The target was a 4Fe-4S cluster-binding domain-containing protein from Veillonella.

Target sequence: MKIPVMGKGVTLTELPNEIAVFFEIGNCLQHCEGCHSPELWTDDGAQWLTVDDLKKYIKSQRGITAVVFMGGTTNYGIDPEEFLEKIVKPISKKYPVGLYHGCIDFPYSREDLTWLKVGRYIECQGGLASPTTNQKMFYKLPNGEWTNITSFFTKETNG

Starting binder sequence: MFRIYLRLYKNKKGRHIYEFEFKGKTYYLFIEDDGYYLATDEDFENYYPSFKRVNDLLRDLENQ

This is the structural model for those sequences.
């Protein structure tokens, strides 16, 4: 399985308390008005990468504590169950994995995830840092129970 | 939005360090077994005390 990676790097701010490798996935289906990353609506300039390519990139970084996929399950030409099985699951064996899903409903297995962000971006409501956002961020506790941590992002912007 | 993306590079001493920008200022970060080290110069001649958690580092940056 190859996926259209439009951007990759390291972030301090996408997953709380983590230094995460991020992958931005092209061919986004959502096409949100006022989207901060409309270049992700296509695969123009994408690197088409396998899970082994992704693992090599993660290994090339230093001090990584997590991996976050910005997309993969709301993308044209990507089967969400195949993405979770062939991309997320192998990486999750070494790193806790976060996923940004562009819809409120996530009808797939969360077994291999530690963070799940759901909801499309609505400009007048803002992102996770906005008190009016429609987006939610969920975290899997050590006991396997999922909890809503959206308020963590709002508190950081109020400081 | 306060998104912080890191750039990894190798300094003159051969150490892998991260560079990022926050509120118009450049910071450098390196990661050791005992914590996260933050500085405003790439040689770490003047650095903050080590942080055990990323959010403690972010909280300190917000207070700059």
């Amino acid at each position: 399985m190859k996926i259209p990676v439009m951007g990759k790097g390291v972030t301090l701010t996408e997953l709380p308390n983590e230094i995460a490798v991020f992958f931005e996935i092209g061919n986004c289906l959502q096409h949100c008005e006022g989207c901060h990353s409309p270049e992700l609506w296509t695969d123009d300039g994408a690197q088409w990468l396998t899970v082994d390519d992704l693992k090599k990139y993660i290994k090339s970084q230093r001090g990584i504590t997590a991996v976050v996929f910005m997309g993969g399950t709301t993308n044209y030409g990507i089967d969400p169950e195949e993405f979770l099985e062939k991309i997320v699951k192998p990486i999750s064996k070494k790193y806790p994995v976060g996923l940004y899903h562009g819809c409120i409903d996530f009808p797939y297995s969360r077994e291999d995830l530690t963070w799940l962000k759901v909801g499309r971006y609505i400009e007048c409501q803002g992102g996770l840092a906005s008190p009016t956002t429609n987006q939610k961020m969920f975290y899997k506790l050590p006991n396997g129970e999922w909890t809503n941590i959206t308020s963590f992002f709002t508190k950081e912007t109020n400081g | 939005m306060f998104r912080i993306y890191l750039r990894l590079y190798k300094n003159k001493k051969g150490r892998h360090i991260y560079e990022f920008e926050f509120k118009g200022k450049t910071y450098y970060l390196f990661i050791e077994d005992d914590g996260y080290y933050l500085a405003t110069d790439e040689d770490f001649e003047n650095y903050y005390p080590s942080f055990k958690r990323v959010n403690d580092l972010l909280r300190d940056l917000e207070n700059q």

All structures and outcomes described here are unverified predictions from a structural model, not measurements.

## Trial 1

The L6->I, N55->D variant was predicted to bind better than the starting design and became the baseline, the design to beat. Binder I6 kept leucine's backbone hydrogen bonding with target V10 and its packing against V10 and L12. In the binder's helix, D55 preserved the hydrogen bonds with target N17 but lost contact with F152, while binder R53 newly reached N17. These small differences did not clearly explain the gain.

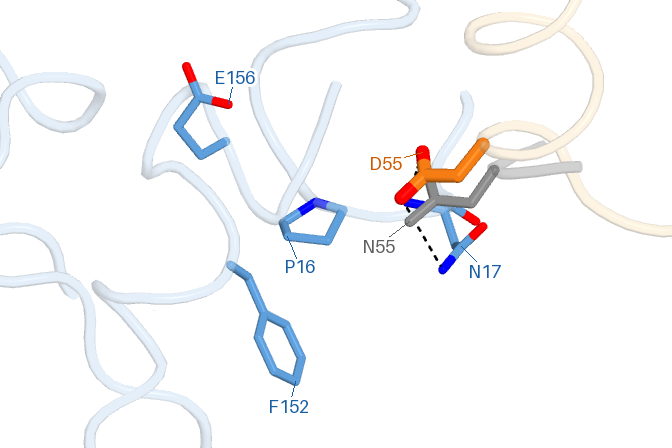
N55->D near target P16, N17, F152 and E156, with the old side chain gray, the new one orange and target residues blue. Here and below, any dashes link polar atoms that lie close in one sampled model; the text counts only contacts that most of the models share.

## Trial 2

With I31->P and D55->N, the modelled complex weakened greatly, and the binder could not be placed reliably. Binder I31, in the third strand, had rested against target I19 and G63. Proline lacks a backbone NH and may have disrupted that strand. It was the likelier cause, since N55 had been tolerated in the starting design.

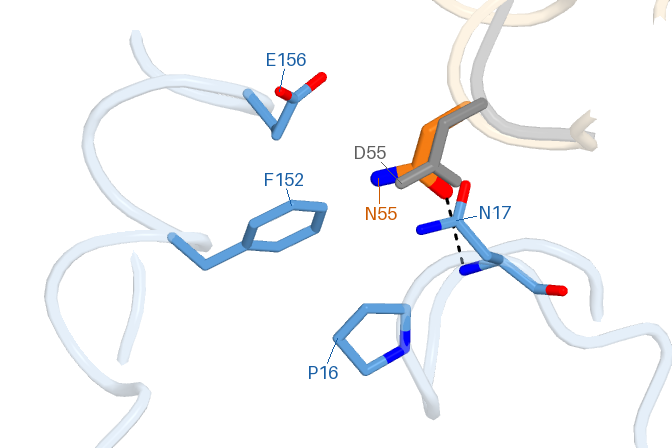
D55->N near target P16, N17, F152 and E156.

## Trial 3

When the binder received I6->V and V54->R, its predicted affinity fell sharply, and no dependable binding mode emerged. Binder V54 had sat among target L12, N17 and I19, a largely nonpolar spot that probably suited a long, charged arginine poorly. Valine at position 6 also offered less surface to target V10 and L12.

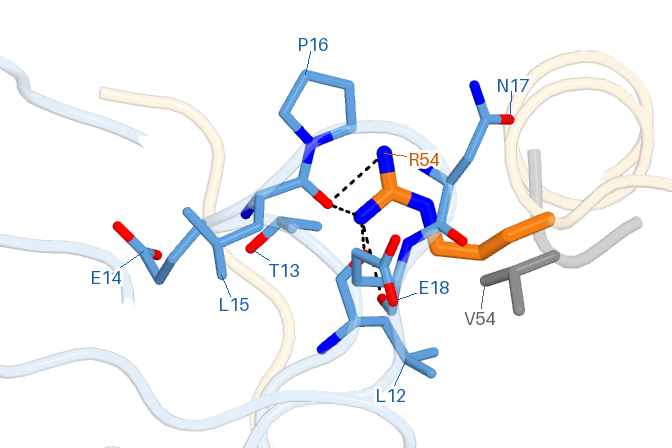
V54->R beside target residues L12 through E18.

## Trial 4

The substitution set M1->Q, F2->V and I6->K was predicted to outperform the baseline by a wide margin, and replaced it. The pose shifted, and the binder's N-terminal loop paired with the target in a register offset by two residues. Where F2 had only grazed target T13, V2 took over the former role of binder I4, hydrogen bonding through its backbone to target T11, L12 and T13 and packing against the last two. I4 in turn inherited the backbone pairing with target V10, leaving K6 without a stable contact.

Binder R3 kept its salt bridge to target E14, added one to E24, met F22 and escaped the like charge of K117. Binder Q1 hydrogen bonded to target E14, whereas M1 had merely brushed A129 and F153. The better charge pairing plausibly contributed, but no substitution could be credited alone.

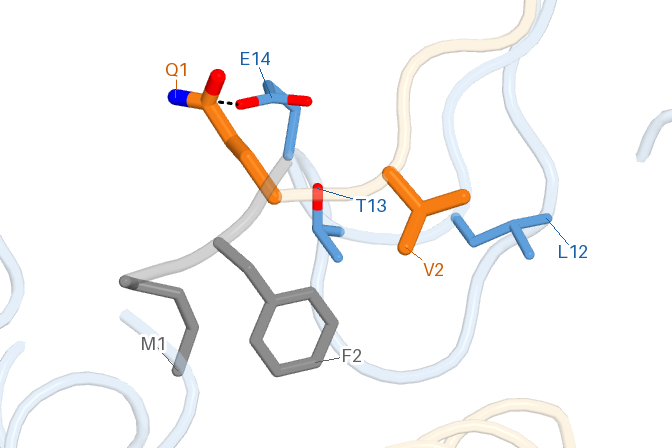
F2->V and M1->Q near target L12, T13 and E14, with the old binder laid onto the new pose.

## Trial 5

Predicted binding after R3->M, R53->F and D55->N was much weaker, with no well-defined pose. Methionine could not replace the salt bridges from binder R3 to target E14 and E24. The other two substitutions altered residues that had contacted the polar target N17, so the cause remained ambiguous.

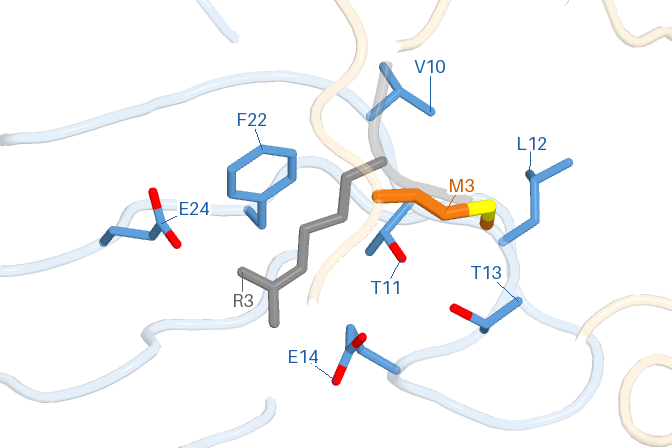
R3->M near target E14, F22, E24 and the V10 to T13 stretch.

## Trial 6

The R3->M, R53->F variant probably bound far worse than the baseline, and its placement was again uncertain. Because D55 was retained, the previous decline had not required D55->N. Removing both arginines sufficed, one from beside target E14 and E24 and the other from beside N17.

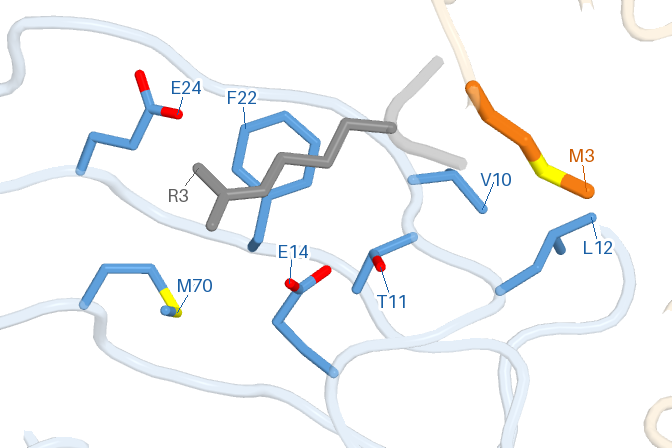
R3->M near target E14, F22, E24 and M70, with the variant laid onto the baseline pose.

## Trial 7

Owing to R3->M and I31->P, the predicted complex became much weaker and lost its defined arrangement. The pair removed the charge facing target E14 and E24 and put proline into the strand facing I19 and G63. Each had already featured in a poor variant, and either could have been responsible.

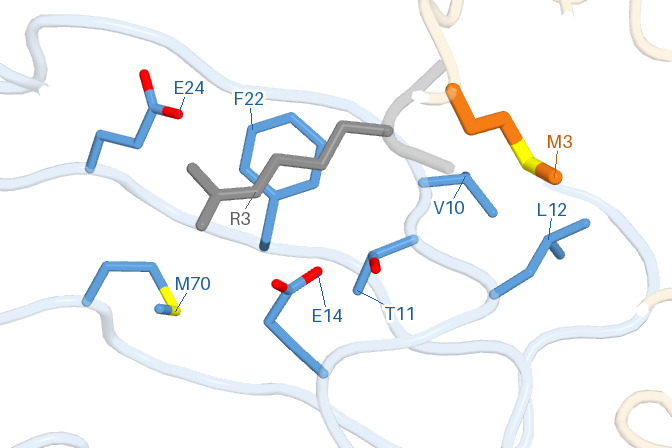
R3->M in the variant superposed on the baseline pose, with target E14, F22, E24 and M70.

## Trial 8

The binder was modified by R3->M and H16->G, and its computed affinity dropped steeply, leaving no credible pose. Binder H16, in the second strand, had hydrogen bonded to target R62 and lain against it. Glycine removed that side chain and may have loosened the strand, adding to the loss of R3's charge.

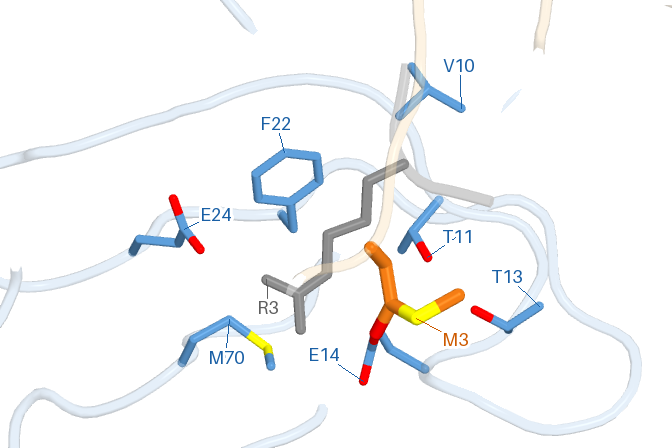
R3->M beside target T11, E14, F22 and E24.

## Trial 9

Together, the helix substitutions L58->V and E62->Y surpassed the baseline in predicted binding and were carried forward. Binder V58 covered target L12 and T13 as leucine had, and Y62 lightly touched T13, whereas E62 had made no lasting contact. Elsewhere, binder I4 gained packing against target L12, and binder Y18 a hydrogen bond to target Q61. The smaller valine may have let the binder settle closer, although its effect was not separated from the tyrosine's.

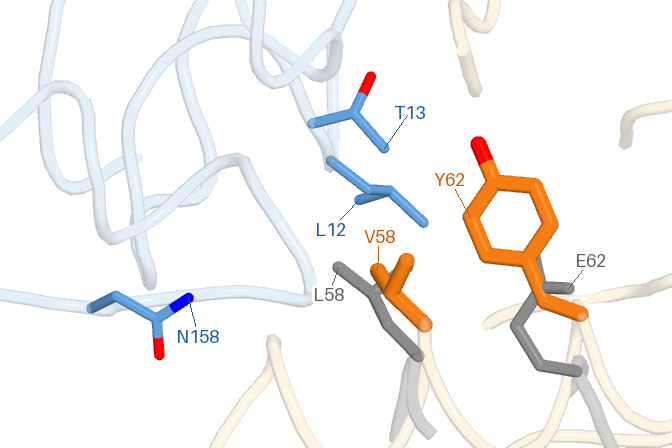
L58->V and E62->Y near target L12, T13 and N158.

## Trial 10

Binding after V2->L and I31->W was predicted to be weaker. Binder L2 kept the backbone hydrogen bonds but no longer packed against target T13. W31 retained contact with target I19 and G63 and added hydrogen bonds to the backbone of R62 and G63, while binder R3 reached target M70. However, binder I4 lost its packing with target V10 and L12, and V58 with T13. The bulkier residues appeared to gain peripheral contacts at the expense of the central fit.

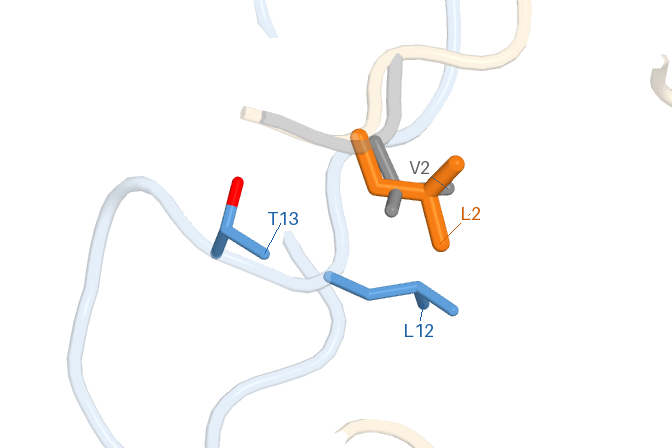
V2->L near target L12 and T13.

## Trial 11

The R3->M, V58->L variant was expected to bind far worse, and the model found no convincing placement. Leucine at binder position 58 had contacted target L12 and T13 in an earlier baseline, so suspicion fell mainly on the lost salt bridges to E14 and E24. R3->M had now fared badly with every partner, though it was never tested alone.

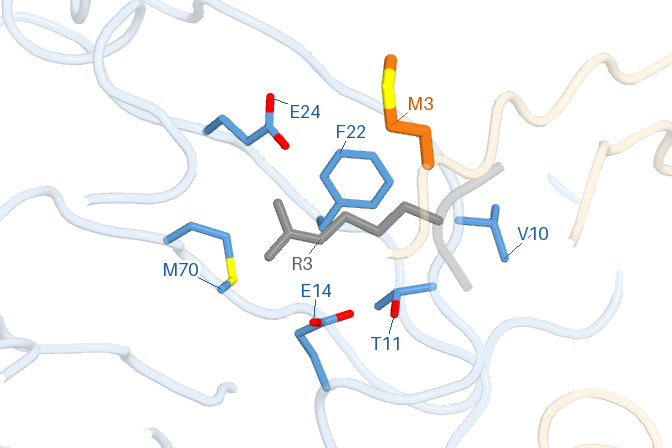
R3->M near target E14, F22 and E24, with the variant overlaid on the baseline pose.

## Trial 12

With Y5->Q, L8->Y and V58->M, the modelled complex weakened considerably. Binder Y5 had lain against target F22 and hydrogen bonded to E24, whereas glutamine, lacking the ring, only skimmed V10. Binder Y8 kept target R62 but lost Q61, and M58 kept L12 but lost T13. Hydrogen bonds from binder V2 to target T11 and binder Y18 to target Q61 also disappeared, as did the contact of R53 with target N17.

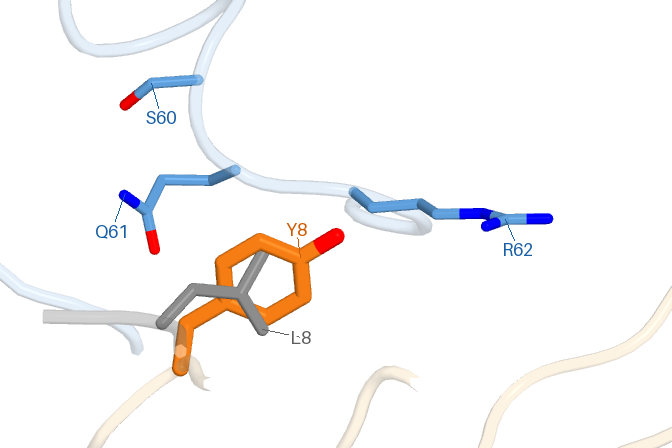
L8->Y near target S60, Q61 and R62.

## Trial 13

Introducing Y36->R and R53->K lowered the predicted affinity sharply and left the pose unresolved. Binder Y36, in the fourth strand, had covered target I19, a nonpolar side chain probably better matched by a ring than by arginine. K53 conserved the charge of the residue that had faced target N17, but was not necessarily harmless.

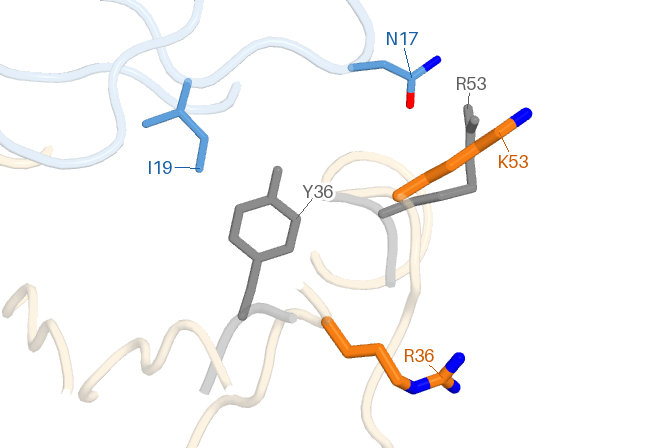
R53->K and Y36->R near target N17 and I19.

## Trial 14

The set Q1->Y and I4->V fell far short of the baseline in predicted binding. Binder Y1 rested against target E14, which Q1 had by then only brushed. V4 maintained its backbone pairing and packing with target V10 but no longer reached L12, consistent with its shorter side chain. Neighboring Y5 also lost its hold on target E24.

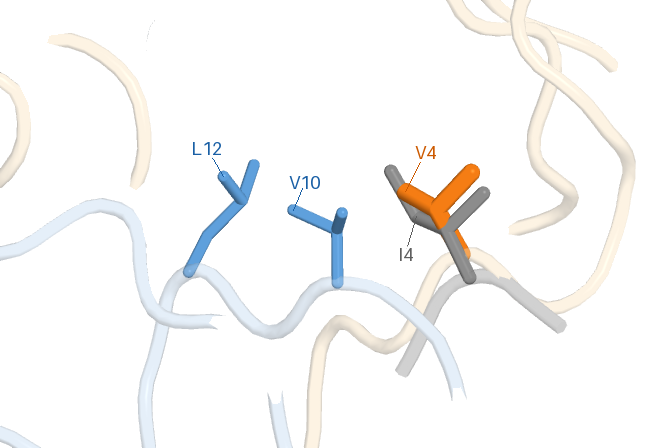
I4->V near target V10 and L12.

## Trial 15

Computed binding after V2->F and L8->Y was much weaker. Binder F2 still lay against target L12 and T13 but lost the backbone hydrogen bond to T11. Y8 contacted target Q61 and R62 as leucine had, and binder R3 gained target M70. The hydrogen bond from binder Y18 to target Q61 vanished, as in the other L8->Y variant. The larger rings may have disturbed the fit, although these modest changes did not fully explain so large a decline.

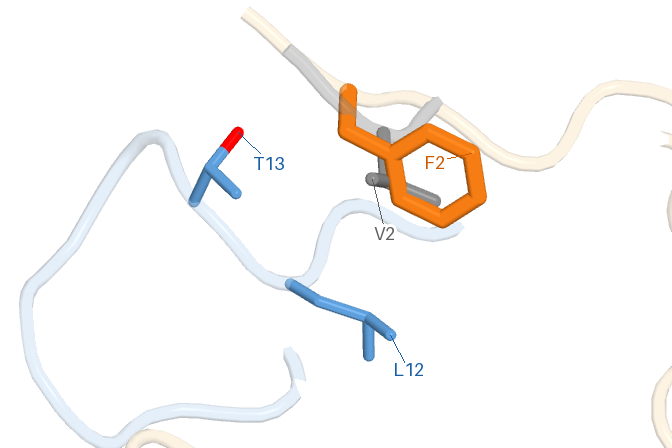
V2->F near target L12 and T13.

## Trial 16

The I4->Y, Y5->H variant probably bound much worse, with no trustworthy pose. Tyrosine may have been too large for the place binder I4 occupied against target V10 and L12. Histidine offered a smaller ring to target F22 and lacked the hydroxyl available for bonding to E24.

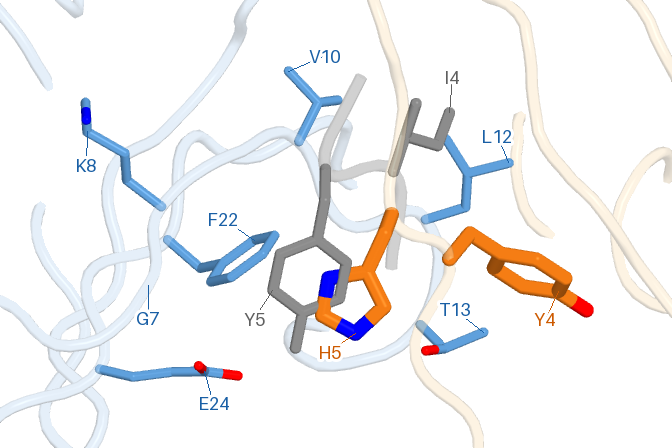
I4->Y and Y5->H near target V10, L12, F22 and E24, with the variant laid onto the baseline pose.

## Trial 17

Owing to D55->R, L57->A and Y62->F, the predicted complex weakened severely and could not be positioned with confidence. Binder D55 had hydrogen bonded with target N17, and arginine reversed its charge and added length. Binder L57 and Y62 had only grazed target L12 and T13, respectively, although trimming L57 could have loosened the binder's own core.

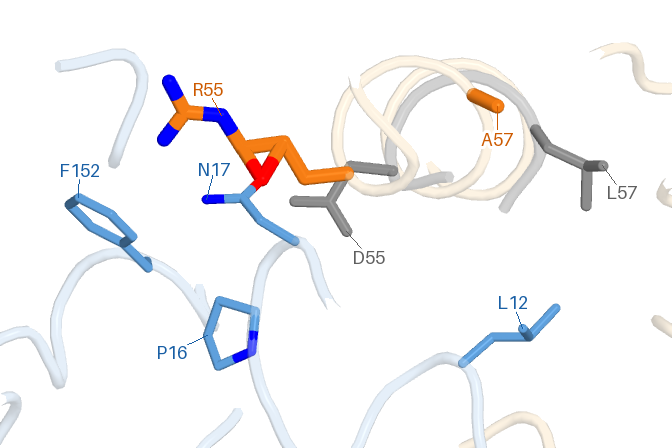
D55->R and L57->A near target L12, P16, N17 and F152.

## Trial 18

With the binder modified by V54->R and L57->N, predicted affinity fell steeply and no settled pose remained. Binder V54 had nestled among target L12, N17, E18 and I19. This further poor result with arginine suggested that the site needed a compact nonpolar residue, but the polar N57 may also have destabilized the helix.

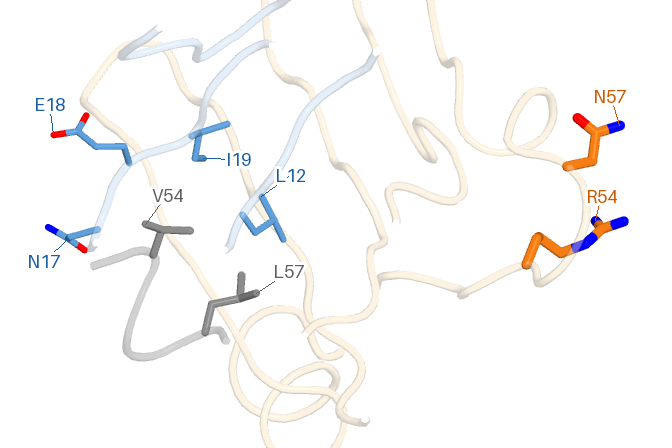
V54->R and L57->N near target L12, N17, E18 and I19, with the variant superposed on the baseline pose.

## Trial 19

The set V2->Y and H16->Q was predicted to underperform the baseline greatly and yielded no reliable placement. Tyrosine, like leucine and phenylalanine before it, may have crowded the backbone pairing with target T11 to T13. Glutamine also removed the ring that binder H16 had laid against target R62.

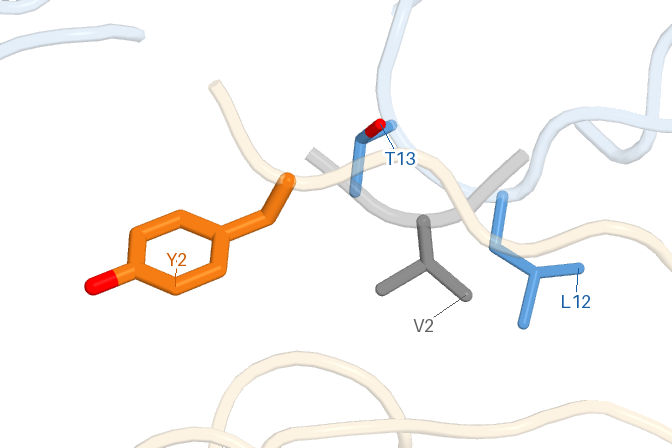
V2->Y near target L12 and T13, with the variant overlaid on the baseline pose.

## Final design and target preferences

The best design was that of trial 9, carrying M1->Q, F2->V, L6->K, N55->D, L58->V and E62->Y relative to the start. Its interface was modelled with confidence, and it was predicted to bind far better than the starting design.

Final binder sequence: QVRIYKRLYKNKKGRHIYEFEFKGKTYYLFIEDDGYYLATDEDFENYYPSFKRVDDLVRDLYNQ

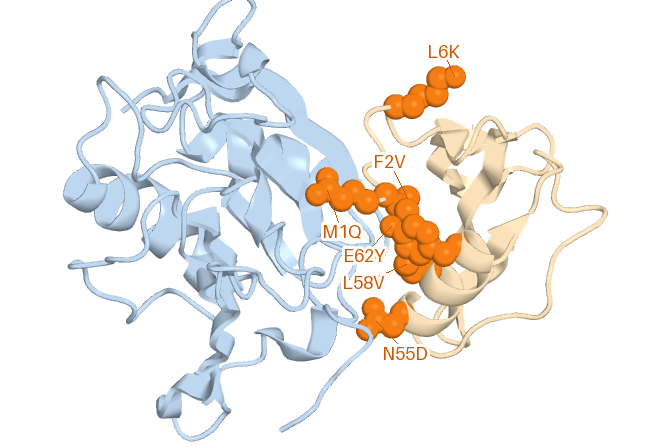
The final complex, with the target pale blue, the binder pale orange and side chains that differ from the start as orange spheres.

The predictions favored an N-terminal binder segment paired through its backbone with target V10 to T13, with alternating side chains serving two surfaces. Compact, branched V2 and I4 covered target V10, L12 and T13. Positively charged R3 bridged target E14 and E24, and aromatic Y5 met F22 and E24.

In the helix, the favored design placed small nonpolar V54 and V58 around target L12, with R53 and a short, hydrogen-bonding D55 at target N17. Binder I31 and Y36 gave hydrophobic cover to target I19, while binder L8, H16 and Y18 engaged the target's Q61–R62 loop.

The predictions disfavored losing the charge at binder position 3, enlarging position 2 or 8, resizing I4, replacing Y5 or H16, placing proline or tryptophan at 31, and introducing arginine at 36, 54 or 55. Because every trial combined substitutions, these individual preferences remained inferences.